The target was a conjugal transfer protein from Bacillota.

Target sequence: MTKTASNGTVDSDTVQEVTEFLETFFTFYPTAPDKELAYYVKDNALPPIRRNYIFSELINPVFQKSGHQLQVWISVKYRDETTKGEQISQYVLTLEKDMNWMIVQ

Starting nanobody sequence: QVQLVESGGGLVQAGGSLRLSCAASGYTSSIYAMGWFRQAPGKEREGVAAMYLRSGYKLYADSVKGRFTISRDKGKNTVYLQMDSLKPEDTATYYCAATSGGFFGDDDAQWGQGTQVTVSS

Predicted starting complex, target first:
Amino acid sequence: MTKTASNGTVDSDTVQEVTEFLETFFTFYPTAPDKELAYYVKDNALPPIRRNYIFSELINPVFQKSGHQLQVWISVKYRDETTKGEQISQYVLTLEKDMNWMIVQ
Amino acid sequence: QVQLVESGGGLVQAGGSLRLSCAASGYTSSIYAMGWFRQAPGKEREGVAAMYLRSGYKLYADSVKGRFTISRDKGKNTVYLQMDSLKPEDTATYYCAATSGGFFGDDDAQWGQGTQVTVSS
Repeated sequence: MTKTASNGTVDSDTVQEVTEFLETFFTFYPTAPDKELAYYVKDNALPPIRRNYIFSELINPVFQKSGHQLQVWISVKYRDETTKGEQISQYVLTLEKDMNWMIVQ
Repeated sequence: QVQLVESGGGLVQAGGSLRLSCAASGYTSSIYAMGWFRQAPGKEREGVAAMYLRSGYKLYADSVKGRFTISRDKGKNTVYLQMDSLKPEDTATYYCAATSGGFFGDDDAQWGQGTQVTVSS
């Protein structure tokens, strides 16, 4: 995914806030129950993966503002506790903020 | 293994403000999130606000968005809930909670004693 000028059109406070949201979400995403996931994901927009993964880092996020939404292209690095290796998963997410950030696509 | 000491409740008129605090002590290295639940008589306990201590991320219940603000002391396991524009429906016992996982779905939370908030009309 080619990094665009979208980071230059999204202010630094928003980038910080979204980064905090995504780090929190991906920490719990692999194992969290549906009750917890509902605070991050609207209408099952991103299915649970139910894997023994430990979040490690976000890799090369690219943000693009689109109206009231934020498009995010990102790779997520996990440690896979079953294999003891690394897992890198790619996501294209649409986020909205209505007081809290939510993944809507 | 974790002790939570909360304070700051009281009686206030509608439209007023209160600030709750909660300090964690003991084996605090296991705490991922701190925040508040509340329970009014005859109602189920509901989550109010959470702070994820590692990331700094904050979550709020829909009913308090825009009115309540959670914050923390840097380098300490103390969180605060600033409650502004209080309404009679905010009347409840407010419980500080600390969790080792996600705040709103974690059945193994550590709980404080609770502090009463009463908002008169």

All structures and effects described here were computed, with predicted complexes assessed at the binding interface, and none was measured.

Trial 1 introduced S29F/S55T/S100G/F103Q into the starting nanobody, the initial baseline. S55 (CDR2) had hydrogen-bonded to target T24 and F103 (CDR3) had grazed target E36, while S29 (CDR1) and S100 (CDR3) had no stable contacts. Under these replacements, the interface was predicted to become far weaker. No reliable pose emerged to show why, and none of the replacements was kept.

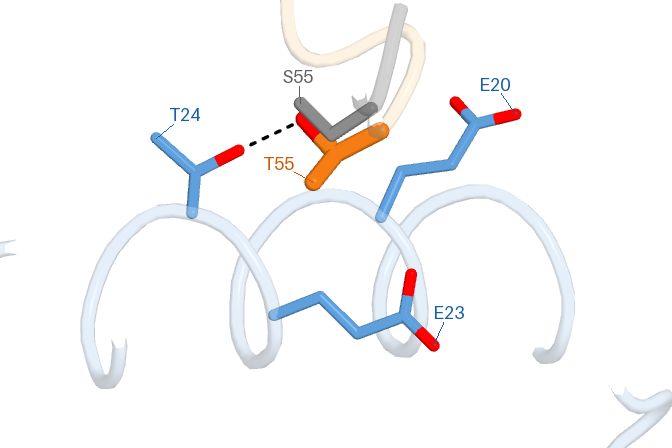
Binder S55T beside target E20, E23 and T24, with the old side chain gray, the new one orange and target residues blue. The close-ups each come from a single predicted structure, whose polar contacts are dashed; the text follows the consensus of the predictions, so the two can differ.

Trial 2 made L53T/S55T in CDR2, where L53 had no stable contact and S55 bonded to target T24. This binder was predicted to outperform the baseline, and replaced it. T55 kept the hydrogen bond and T53 made no lasting contact, so the contacts did not explain the gain.

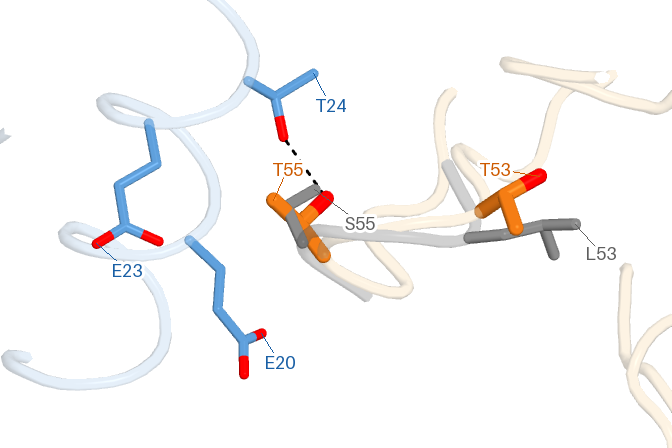
Binder L53T/S55T with target E20, E23 and T24.

Trial 3 tested Y52W/T55Y/Y57N/G102L. In CDR2, Y52 had packed against target T24 and F28 and hydrogen-bonded to target E36 and Y40, while T55 bonded to T24. Y57 had covered target E20, F21 and T24 and bonded to the target W101 backbone; G102 (CDR3) had grazed target F28 and E36. For predicted binding, the set was strongly detrimental and was dropped. The binder could not be placed reliably, possibly because larger side chains crowded the target helices.

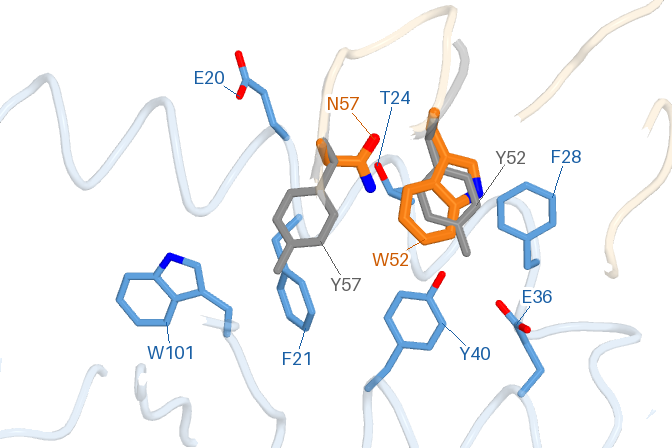
Binder Y52W/Y57N, overlaid on the baseline pose, with target E20, F21, T24, F28, E36, Y40 and W101.

Trial 4, Y32W/Y52N/G102L, altered residues around target F28: Y32 (CDR1) and Y52 had rested against it, and G102 had brushed it. The predicted effect was much weaker binding, so the baseline stood. The pose was uncertain, though a small, polar N52 would plausibly cover that ring poorly.

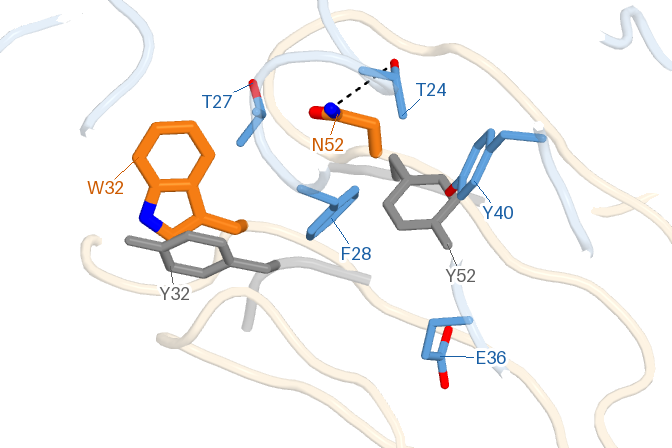
Binder Y32W/Y52N with target T24, T27, F28, E36 and Y40.

Trial 5 placed G102S/F104Y in CDR3. G102 had made only glancing contacts, whereas F104 lay against target Y39 and bonded through its backbone to target E36. The variant was expected to be a far poorer binder and was discarded. Y104 still met Y39, and S102 contacted target F28 and hydrogen-bonded to E36. However, E36 lost its bonds to binder Y52 and to the backbone of binder residues 103–105. The serine hydroxyl may have competed for the carboxylate, or either replacement may have shifted the loop.

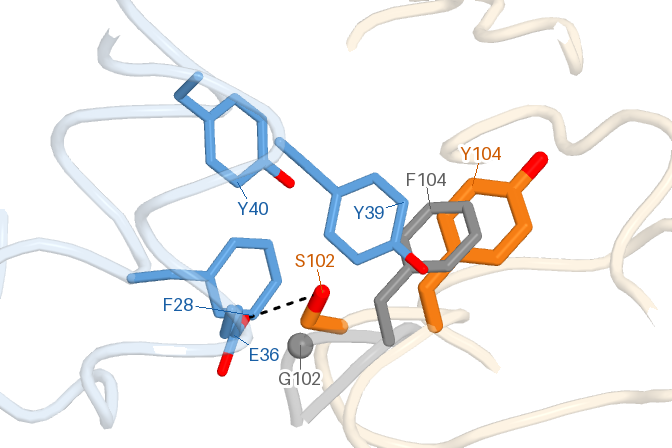
Binder G102S/F104Y with target F28, E36, Y39 and Y40.

Trial 6 combined T55M/K58F/L59Q/F104Y. In CDR2, T55 had bonded to target T24, K58 had skimmed target N100, and L59 had packed against target Y39, Y40 and N100; F104 also met Y39. In short, the prediction was much worse, and the set was rejected. No dependable pose was found, although methionine could not have supplied the hydroxyl of T55.

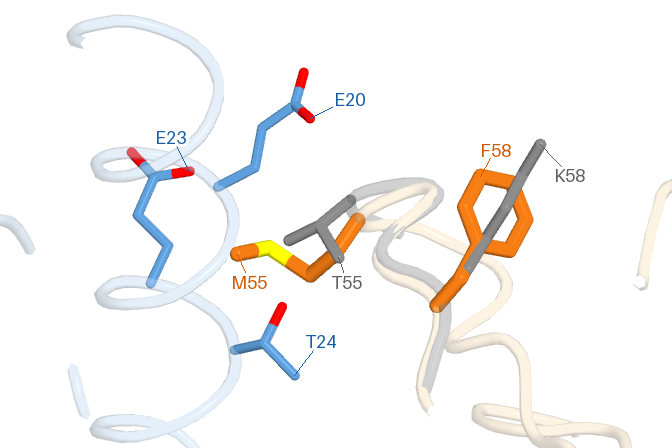
Binder T55M/K58F, overlaid on the baseline pose, with target E20, E23 and T24.

Trial 7 made Y32H/Y57H/L59Q/F104L. Y32 had touched target F28, Y57 the target helix around F21, and both L59 and F104 target Y39. The modelled interface became far weaker, and the baseline was retained. The pose was unresolved; reduced hydrophobic cover of the target's aromatic residues was one possible cause.

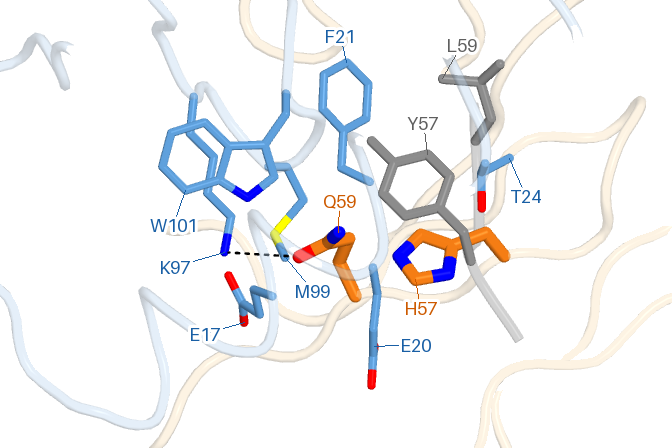
Binder Y57H/L59Q with target E17, E20, F21, T24, K97, M99 and W101.

Trial 8, F103A/G105E, changed CDR3 residues whose backbones bonded to target E36 in the baseline. This binder was predicted to underperform by a wide margin and was not kept. No trustworthy pose resulted, but a new carboxylate near E36 could have been repelled.

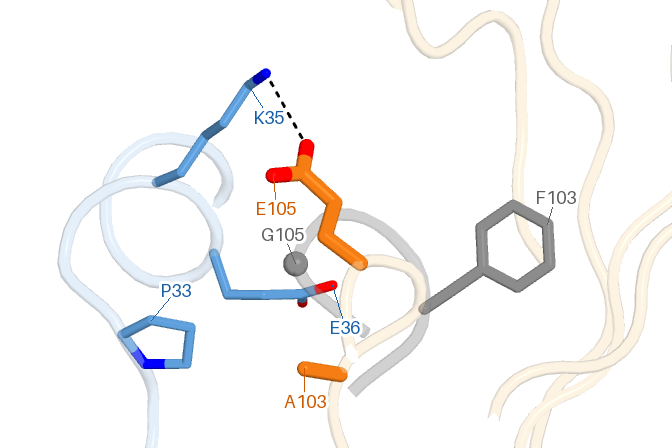
Binder F103A/G105E with target P33, K35 and E36.

Trial 9 tested Y52H/G105M. The Y52 hydroxyl and G105 backbone had both bonded to target E36, and Y52 also to target Y40. For predicted binding, the pair was detrimental and was dropped. H52 still met target T24 and F28, M105 lay against target P33 and E36, and binder F103 gained contact with T24 and Y40. Both replaced positions lost their hydrogen bonds, however. The added packing apparently did not offset the lost bonds to E36 or a more polar ring beside F28.

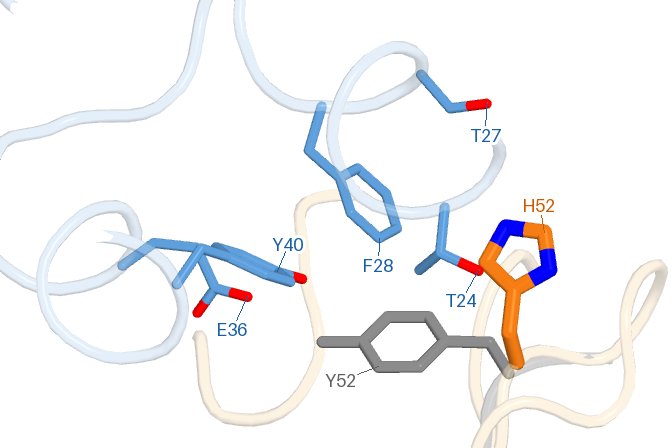
Binder Y52H with target T24, T27, F28, E36 and Y40.

Trial 10 introduced T55S/F103R, at positions bonded to target T24 and E36, respectively. Binding was expected to weaken greatly, and the baseline stood. The pose was unreliable. Because S55 had supported the T24 bond in the starting design, F103R was the likelier cause, despite a charge complementary to E36.

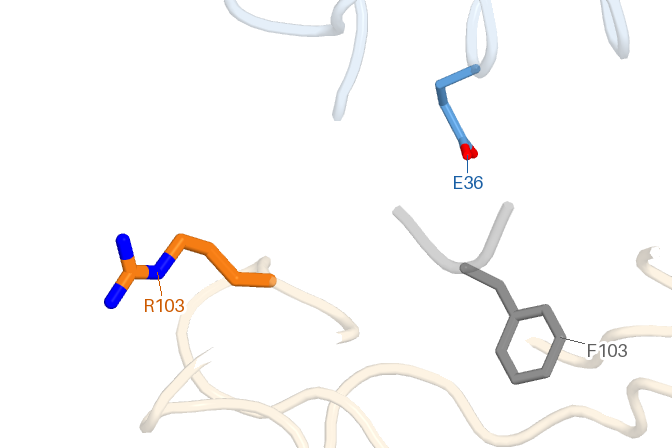
Binder F103R, overlaid on the baseline pose, with target E36.

Trial 11 made L59N/G102Y/G105W. L59 had contacted target Y39, Y40 and N100, and both glycines had adjoined target E36. The variant was predicted to be a much poorer binder and was set aside. It had no credible pose, perhaps because bulky rings could not fit where CDR3 approached E36.

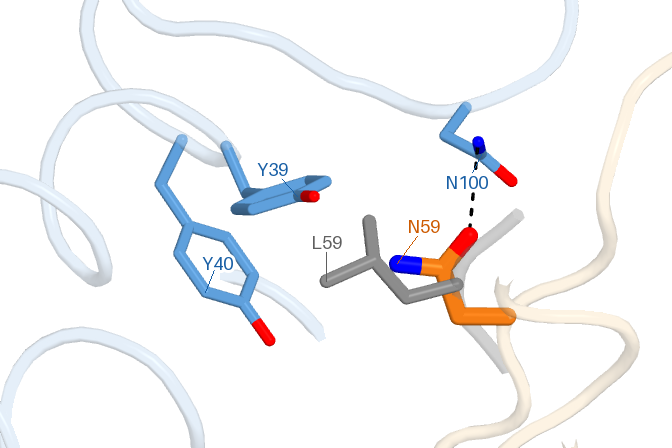
Binder L59N with target Y39, Y40 and N100.

Trial 12 combined Y52Q/L59Y/F103N/F104D. Y52 had covered target T24 and F28, L59 and F104 had shared target Y39, and both phenylalanine backbones had bonded to target E36. The computed verdict was far worse, and nothing was retained. Placement was uncertain; losing aromatic packing and adding an acid near E36 could both have contributed.

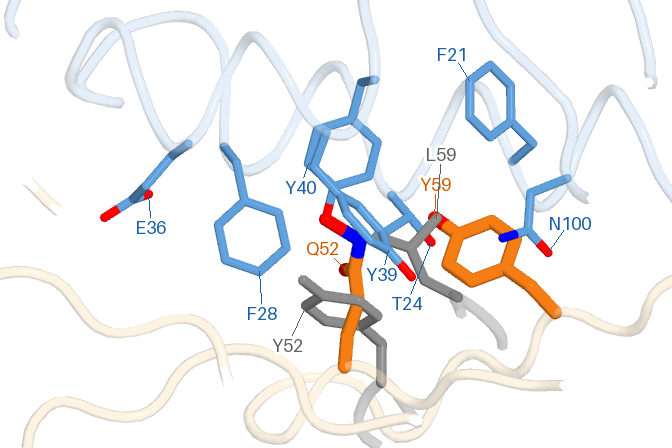
Binder Y52Q/L59Y with target F21, T24, F28, E36, Y39, Y40 and N100.

Trial 13 tested Y52F/R54F/S100G. Y52 had provided ring packing and bonds to target E36 and Y40, whereas R54 (CDR2) and S100 had no persistent contacts. Under these replacements, the predicted interface became stronger, and the variant became the baseline. F52 lost the hydrogen bonds but stayed against target T24 and F28, F54 newly covered target T24, T27 and F28, and G100 made no stable contact. Broader hydrophobic cover of this helix probably outweighed the missing hydroxyl, although no replacement was isolated.

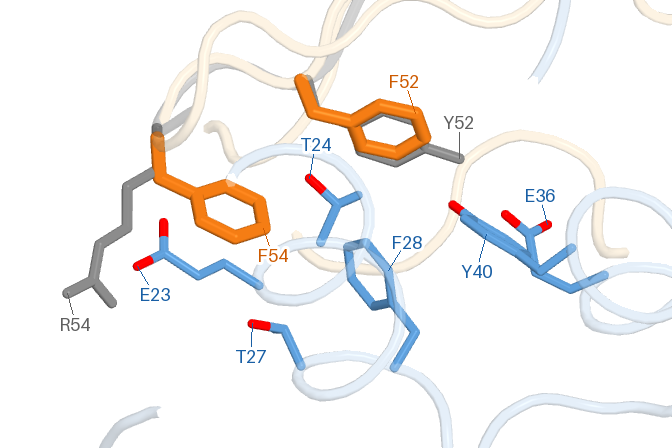
Binder Y52F/R54F with target E23, T24, T27, F28, E36 and Y40.

Trial 14 made S29G/Y32L/G102A/G105A. S29 had lacked stable contacts, Y32 had leaned on target F28, G102 had grazed target F28 and E36, and the G105 backbone had bonded to E36. This binder outperformed the baseline in the prediction and was carried forward. G29 remained uninvolved, L32 kept the F28 contact and A105 kept the backbone bond. A102 now packed against F28 and E36, and binder F104 also settled against E36. The alanine methyl groups may have filled small gaps without displacing the loop.

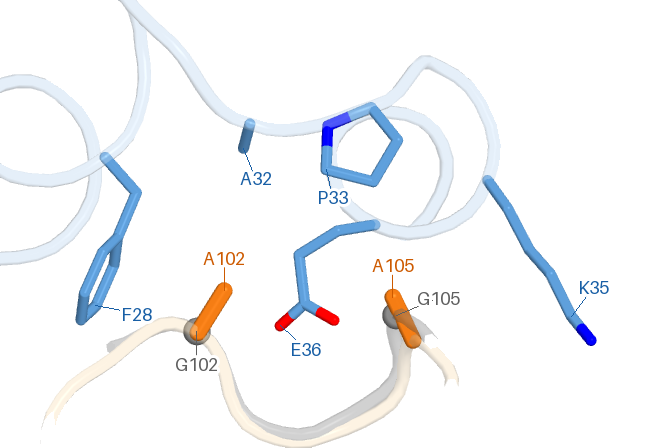
Binder G102A/G105A with target F28, A32, P33, K35 and E36.

Trial 15 introduced T55G/F103W. T55 had bonded to target T24 and by now also touched target E20 and E23; the F103 backbone had bonded to target E36. For modelled binding, the pair was highly detrimental and was rejected. No reliable pose was obtained, leaving both the lost threonine and the larger ring as possible causes.

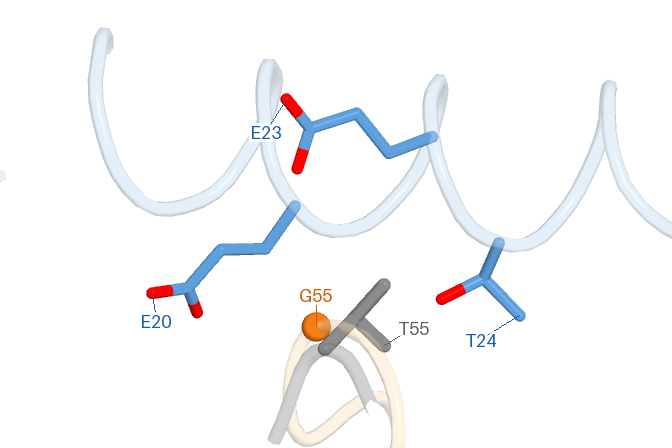
Binder T55G with target E20, E23 and T24.

Trial 16 tested F52H/T55A/F103W. F52 had packed against target T24 and F28, T55 had bonded to T24, and F103 to target E36. The computed effect was far weaker binding, so the baseline was unchanged. The pose was again unresolved. As in trial 15, removal of the T55 hydroxyl accompanied F103W, so their effects could not be separated.

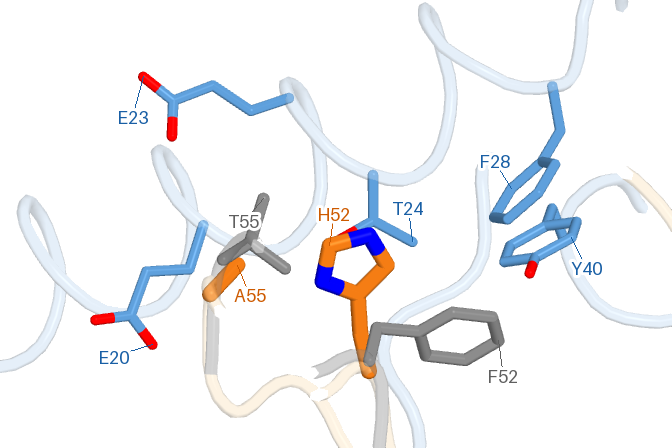
Binder F52H/T55A with target E20, E23, T24, F28 and Y40.

Trial 17 made Y57M/K58N. Y57 had contacted target E20, F21, T24 and W101 and bonded to the W101 backbone, while K58 had skimmed target N100. The variant was expected to be on par with the baseline and was not adopted. M57 lost W101 but touched target E20, F21, T24 and Y40, N58 remained marginal, and binder T55 added packing against T24. Flexible nonpolar contact seemed to compensate for the lost bond.

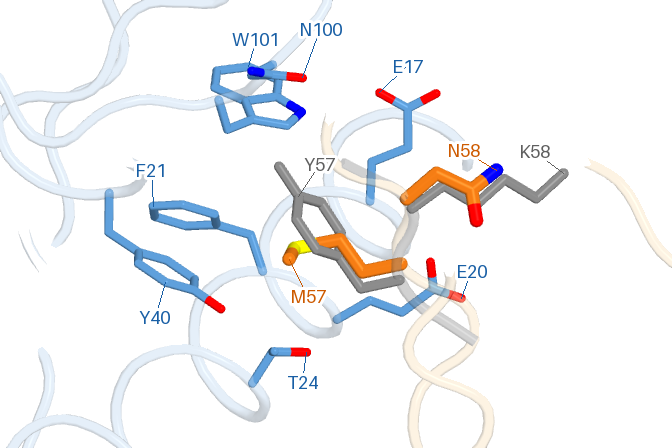
Binder Y57M/K58N with target E17, E20, F21, T24, Y40, N100 and W101.

Trial 18 combined F52L/Y57N/F103W. The F52 and Y57 rings had both met target T24, and the F103 backbone had bonded to target E36. Put briefly, the prediction was much worse, and the set was discarded. With no dependable pose, the cause stayed open, although Y57N and F103W had each appeared in earlier unfavorable sets.

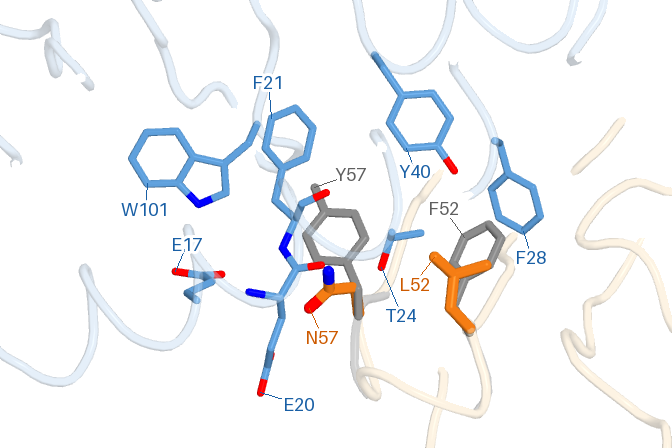
Binder F52L/Y57N, overlaid on the baseline pose, with target E20, F21, T24, F28, Y40 and W101.

Trial 19 tested Y57L/D106G. Y57 had spanned target E20, F21, T24 and W101, whereas D106 (CDR3) had no stable contact. The interface was predicted to become stronger, and both replacements were kept. L57 touched only F21 and T24, and binder framework residue K65 gained contact with target N100. These contacts did not clearly explain the gain. Leucine may have fitted the nonpolar patch well, or removing D106 may have eased repulsion from the acidic target surface.

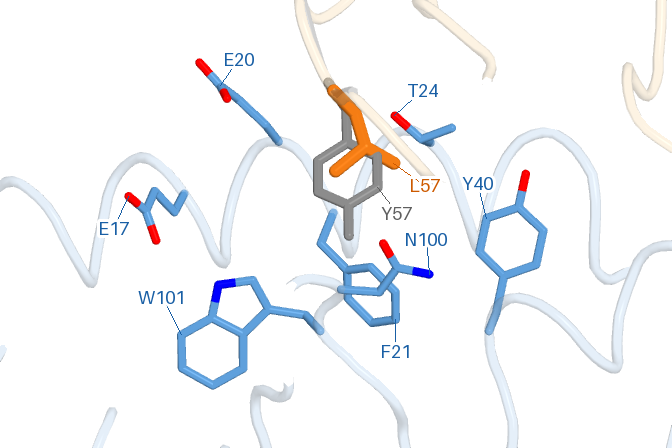
Binder Y57L with target E17, E20, F21, T24, Y40, N100 and W101.

The best design carried S29G/Y32L/Y52F/L53T/R54F/S55T/Y57L/S100G/G102A/G105A/D106G. Its interface was modelled with confidence, and it was predicted to bind far better than the starting nanobody.

Final sequence: QVQLVESGGGLVQAGGSLRLSCAASGYTGSILAMGWFRQAPGKEREGVAAMFTFTGLKLYADSVKGRFTISRDKGKNTVYLQMDSLKPEDTATYYCAATGGAFFAGDDAQWGQGTQVTVSS

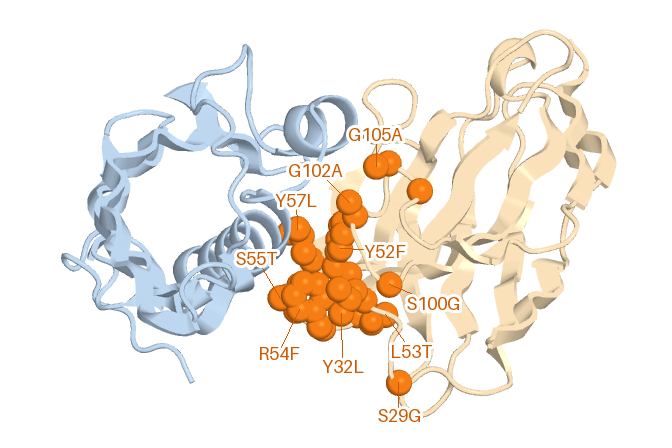
The final complex, with the target pale blue, the binder pale orange and side chains that differ from the start as orange spheres.

Overall, the predictions favored hydrophobic cover of target F21, T24, T27 and F28, supplied by binder L32, F52, F54 and L57, with a small hydroxyl side chain at binder position 55 bonding to T24. The tyrosine hydrogen bonds at binder positions 52 and 57 were dispensable. Target E36 was held by the backbone of binder residues 103–105, an arrangement compatible with glycine or alanine at 102 and 105 and phenylalanine at 103 and 104. Binder F104 and L59 covered target Y39 and Y40, respectively, while the binder Y60 backbone and K65 engaged the target loop around N100.

The predictions disfavored binders with histidine or amide side chains at 52, asparagine at 57, polar residues at 59, or anything larger than alanine at 102 or 105. Every variant that replaced L59, F103 or F104, or lacked serine or threonine at 55, also fared far worse. Because replacements were always made in combination, these preferences for individual positions remain inferences.